Mutating a minibinder against a tail assembly chaperone

The target was a tail assembly chaperone, or possibly one domain of it: MTNILTFDDLMAEVEETYKAIPFQGPTGEVFNLRALVLLPRHERKAILDAVKIVNDGESDADSQEDAIDAVLLAVADNANGFSAVLDALPLAAKAKLIKAWSEATQAPEA

The starting design was a 77-residue minibinder: DESASAFRRFLRILFRFANAKDGPPDFEDVFRAATGDVSSEEAREFFRYAKESDDELVKILFQLARLIFRLHRRFNQ

The binder met the target mainly through its fourth helix. Its Ile60, Leu64, Leu67 and Ile68 lay against a largely hydrophobic target surface that included Leu36, Leu48, Val51, Val71, Ile98 and Trp101. Binder Gln63, Arg66 and Arg70 made hydrogen bonds with target Asn55, while the first helix touched target Lys99, Glu103 and Gln106.

All structures and binding effects here came from computation, not experiment. Each design was built from and compared with the template, the best design so far. Mutations were always in the binder.

1. Asn19 to Gln left predicted binding essentially unchanged. Neither amide held a steady contact with the target from this spot on the first helix, and the template stayed.

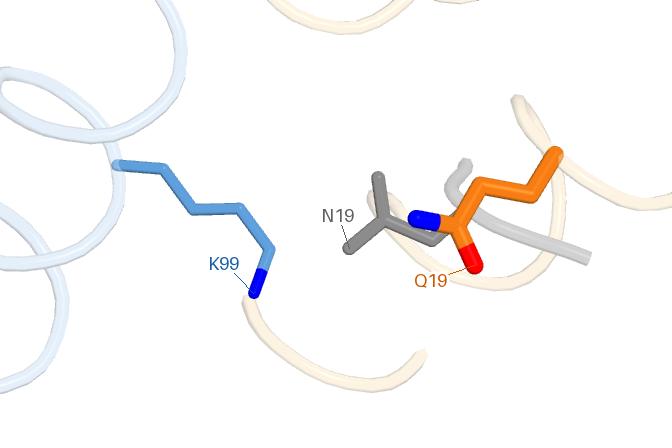
Asn19 to Gln near target Lys99, with the old side chain gray, the new one orange and target residues blue. These views use one predicted model apiece and draw its polar contacts as dashes; the description keeps to bonds found in a majority of the models.

2. Arg8 to Met, Glu56 to Gln, Leu67 to Tyr and Arg70 to Asn were together expected to reduce affinity. The design could not be placed reliably on the target. Losing Glu56's salt bridge to target Arg44 may have hurt, as may putting a bulky ring where leucine had fitted against target Val51 and Gln64.

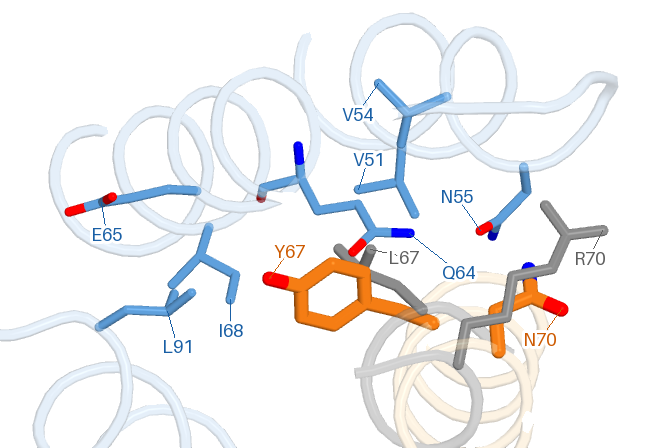
Leu67 to Tyr and Arg70 to Asn, overlaid on the template's pose, near target Val51, Asn55 and Gln64.

3. With Leu61 to Val and Leu67 to Ile, computed binding went down, and the binder's position became uncertain. Leu61 had rested on target Leu36 and Gln106. Both replacements branch close to the backbone, which could have altered packing along the fourth helix.

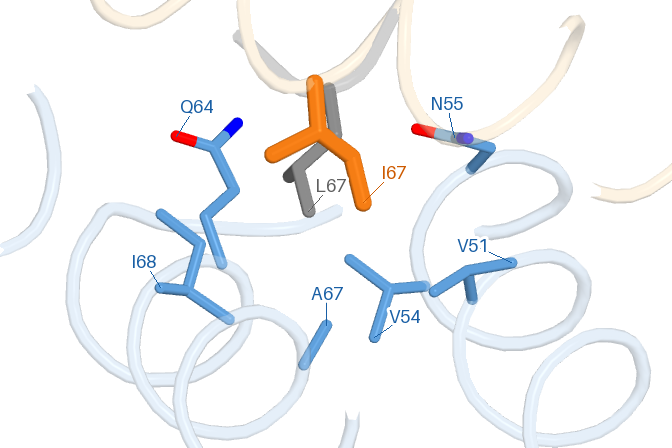
Leu67 to Ile beside target Val51, Gln64 and Ile68.

4. Leu71 to Val was predicted to stabilize the complex. Valine kept leucine's contacts with target Gln64 and Ile68 and added Ala95. Binder Leu67 also gained target Ala67 and Ile68, and binder His72 reached Ala95, suggesting that the smaller side chain let the helix sit more snugly. This became the template.

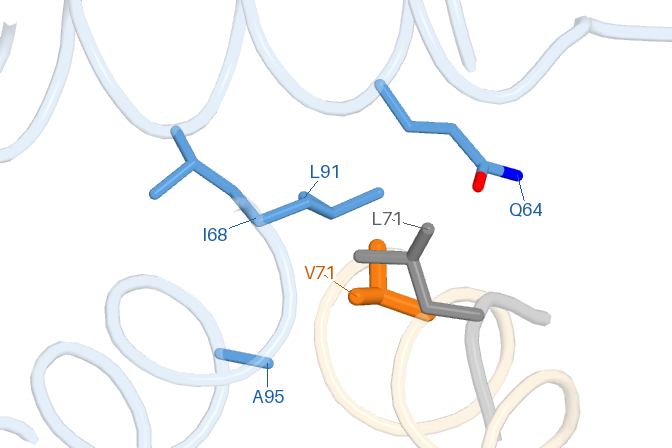
Leu71 to Val among target Gln64, Ile68, Leu91 and Ala95.

5. After Arg70 to Asn, predicted affinity held about steady. Arginine had hydrogen-bonded to the target backbone at Val54, Asn55 and Gly57, whereas asparagine only grazed Asn55 and Gln64. New contacts, including a salt bridge from binder Arg66 to target Asp56, may have compensated. The mutation was not kept.

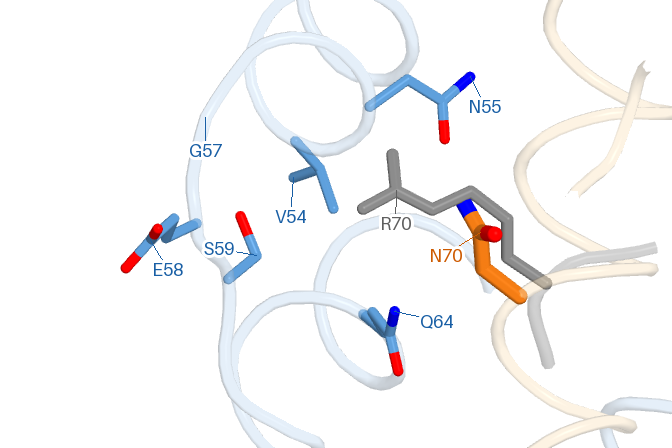
Arg70 to Asn near target Val54, Asn55, Gly57 and Gln64.

6. Pairing Leu11 to Ile with Arg70 to Asn made no real difference to computed binding. Leucine had brushed target Ser102, and isoleucine instead leaned on target Gln106. Since Asn70 alone had been neutral, that contact apparently added little, and the template remained.

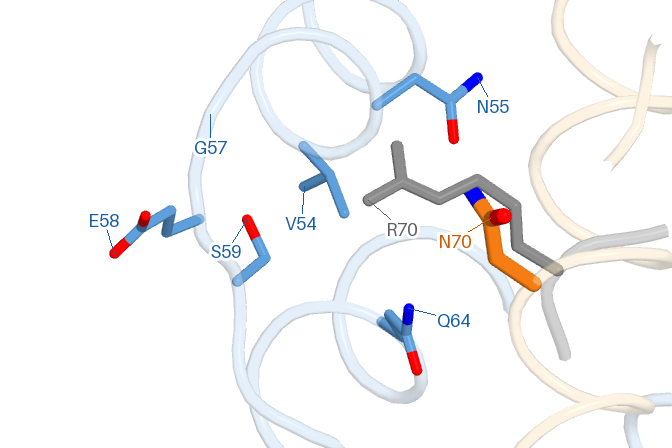
Arg70 to Asn, in the design with Ile11, near target Asn55, Gly57 and Gln64.

7. Gln63 to Asp with Leu67 to Val sharply reduced predicted binding, leaving no dependable model of the complex. Both mutations shortened central side chains. Aspartate may have been too short to lie along target Leu48, Val51 and Lys52 while bonding to Asn55, and valine may have left a gap beside it.

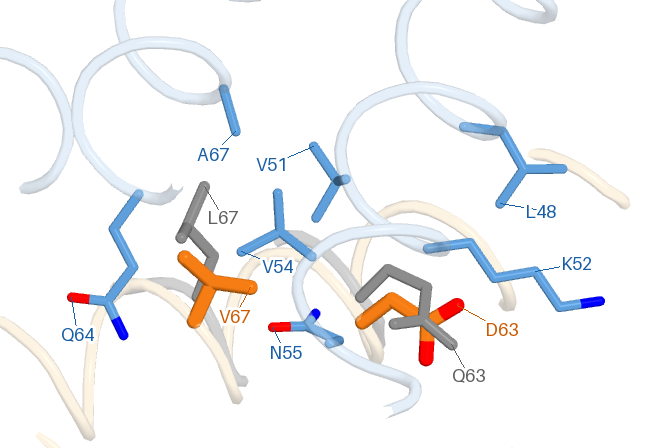
Gln63 to Asp and Leu67 to Val, superimposed on the template's pose, near target Leu48, Val51, Lys52 and Asn55.

8. Arg8 to His, Asn19 to Glu, Leu61 to Ser and Gln63 to Glu were jointly expected to enhance affinity. Glu19 turned a glancing contact with target Lys99 into a salt bridge. Ser61 traded packing on target Leu36 and Gln106 for a hydrogen bond to Gln106. Glu63, matching glutamine in length, kept its packing and its bonds to target Asn55, while His8 gave up a bond to the backbone of target Glu103. No one mutation could be credited, and all four entered the template.

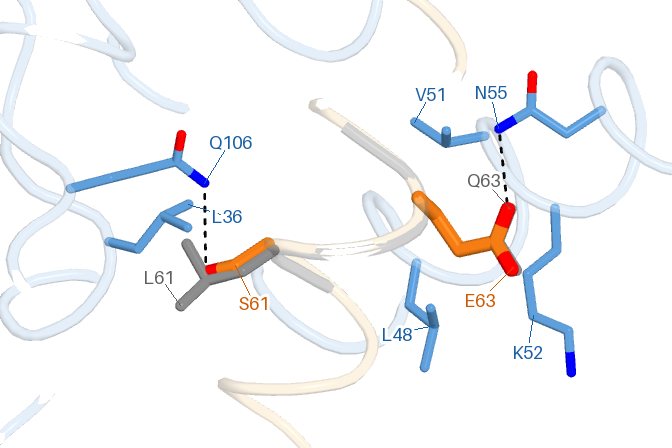
Gln63 to Glu and Leu61 to Ser with target Leu36, Leu48, Lys52, Asn55 and Gln106.

9. Under Phe7 to Gln, Glu19 to Asp, Arg70 to Ser and His72 to Trp, predicted affinity fell. Trp72 lost histidine's hold on target Ala95, Lys96 and Lys99. Asp19 still paired with target Lys99 but sat near the like-charged Glu103. Ser70 exchanged bonds to the target backbone for one to Gln64, and Gln7 lost a faint contact. Any of these could have contributed.

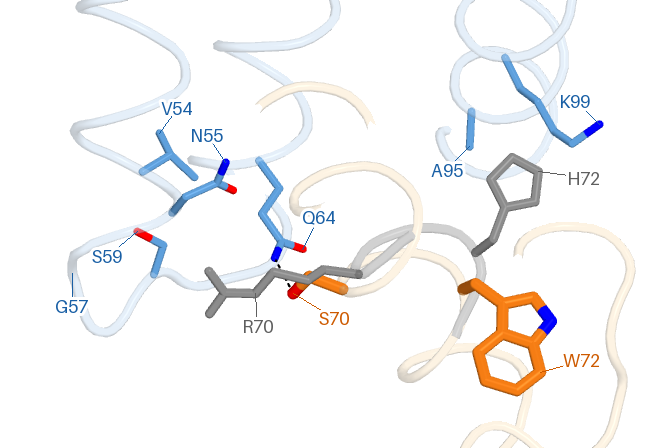
Arg70 to Ser and His72 to Trp near target Asn55, Gly57, Gln64, Ala95 and Lys99.

10. Arg74 to Asn was predicted to destabilize the complex. Arginine had bonded to target Gln64 and the backbone of Ser59 while lying against Asp60 and Ala61. Asparagine retained only the bond to Gln64, so reaching that target loop appeared to matter. Arginine stayed.

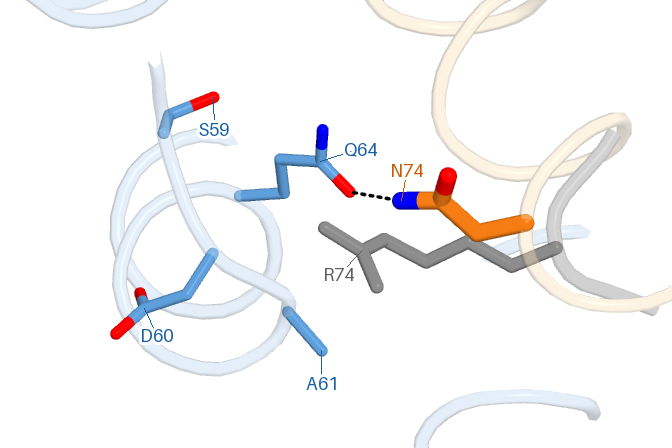
Arg74 to Asn beside target Ser59, Asp60, Ala61 and Gln64.

11. Glu56 to Arg, Glu63 to Gln, Leu64 to Tyr and Arg66 to His sent computed binding steeply down, and no trustworthy pose emerged. Arg56 would have faced target Arg44 with the same charge, and Tyr64 may have crowded target Val71 and Trp101. Gln63 was a less likely cause, having served in earlier templates.

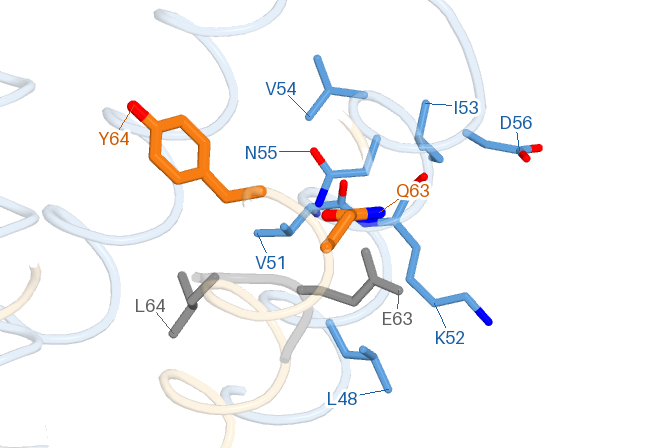
Glu63 to Gln and Leu64 to Tyr, laid over the template's pose, near target Leu48, Val51 and Asn55.

12. With Arg9 to Ser in the first helix and Arg48 to Glu in the third, predicted affinity rose. Neither position steadily touched the target before or after, so direct contacts did not explain the gain. Binder Phe46 and Ser61 did pick up target Pro108, perhaps through a small shift in pose. Both mutations were carried forward.

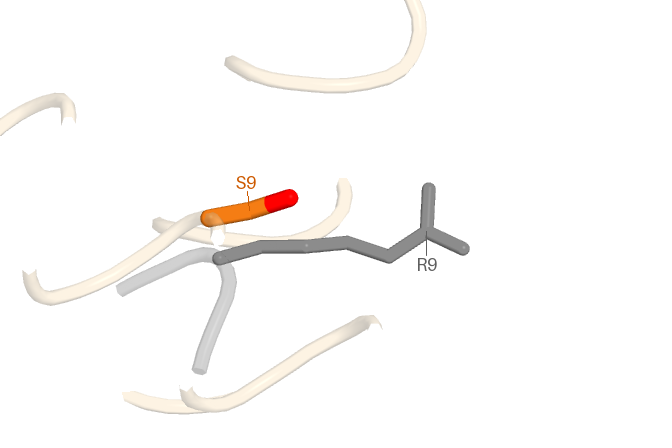
Arg9 to Ser, with no target residue close enough to draw.

13. Glu56 to Leu, Leu57 to Gln, Ile60 to Ser and Leu67 to Met were expected to reduce affinity greatly. Leu56 found new packing but forfeited the salt bridge to target Arg44, and Ser60 hardly reached target Leu36, Arg44 and Leu48, which isoleucine had covered. Gln57 bonded to target Gln106 and Met67 reached target Val54, apparently without offsetting the losses.

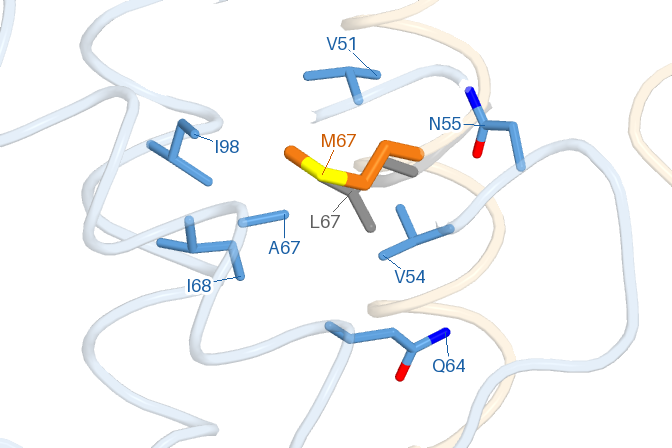
Leu67 to Met among target Val51, Val54, Ala67 and Ile68.

14. Glu19 to Pro, Glu63 to Ala, Leu67 to Met and Val71 to Leu were predicted to destabilize the complex severely, and the pose was unresolved. Proline could not form the salt bridge to target Lys99, alanine had no side-chain group to bond with target Asn55, and Leu71 undid an earlier gain.

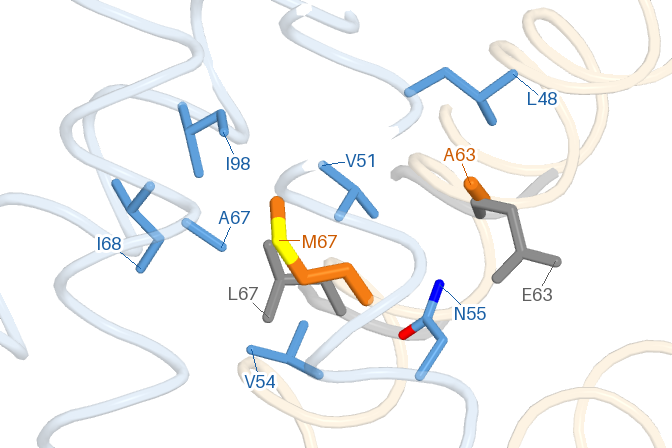
Leu67 to Met and Glu63 to Ala near target Leu48, Val51 and Asn55.

15. For Leu11 to Ala with His72 to Phe, predicted binding was much reduced. Phe72 still lay against target Ala95 and Lys96 but lacked histidine's hydrogen bond to the Ala95 backbone. Ala11 touched target Pro108 instead of Glu103, and binder Phe15 lost target Lys99 and Glu103. Either the missing bond or a loosened first helix could have been responsible.

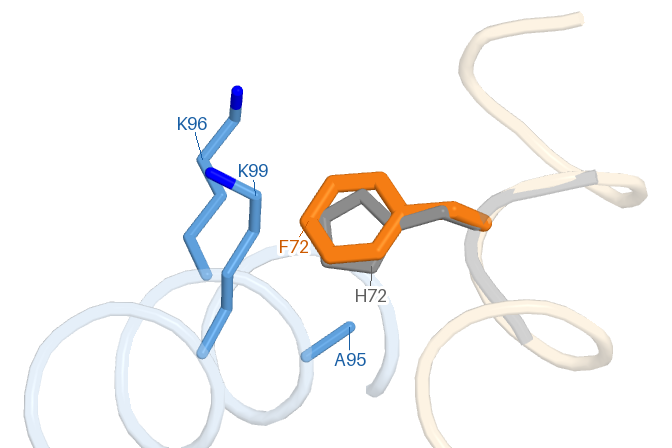
His72 to Phe beside target Ala95, Lys96 and Lys99.

16. Phe7 to Tyr, Leu64 to Phe, Leu67 to Met and Ile68 to Leu made predicted affinity fall a long way, with no reliable placement on the target. Though each was conservative, three reshaped the central contact with target Val51, Val71, Ile98 and Trp101, which suggested that shape mattered there as well as hydrophobicity.

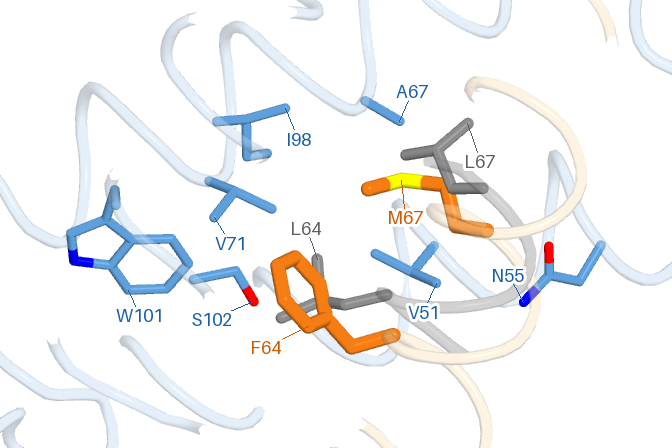
Leu64 to Phe and Leu67 to Met near target Val51, Val71, Ile98 and Trp101.

Design 12 was the best overall, with a confidently modelled interface and far better predicted binding than the start. It carried His8, Ser9, Glu19, Glu48, Ser61, Glu63 and Val71: DESASAFHSFLRILFRFAEAKDGPPDFEDVFRAATGDVSSEEAREFFEYAKESDDELVKISFELARLIFRVHRRFNQ

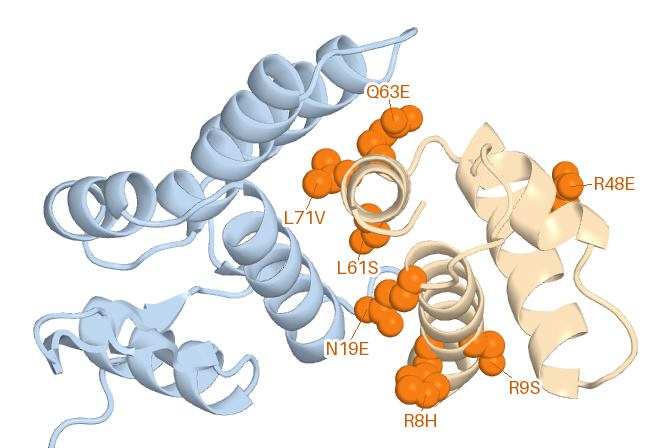
The final complex, with the target pale blue, the binder pale orange and side chains that differ from the start as orange spheres.

For this target, the predictions favored an aliphatic core on the binder's fourth helix, made of Ile60, Leu64, Leu67, Ile68 and a compact Val71. Around it they favored binder Glu56 and Glu19 opposite target Arg44 and Lys99, glutamate or glutamine at 63 for target Asn55, His72 bonding to the backbone of target Ala95, and a long Arg74 reaching the target's Ser59 loop. Binder Leu11 and Phe15 supported the edge, and position 70 tolerated asparagine.

The predictions disfavored designs that replaced binder Leu67, put rings at 64 or larger ones at 72, shortened 60, 63 or 74, or removed the charge at 56. Among the changes retained or disfavored here, only those at 71 and 74 were tested alone, so the rest of this advice was inferred from combinations.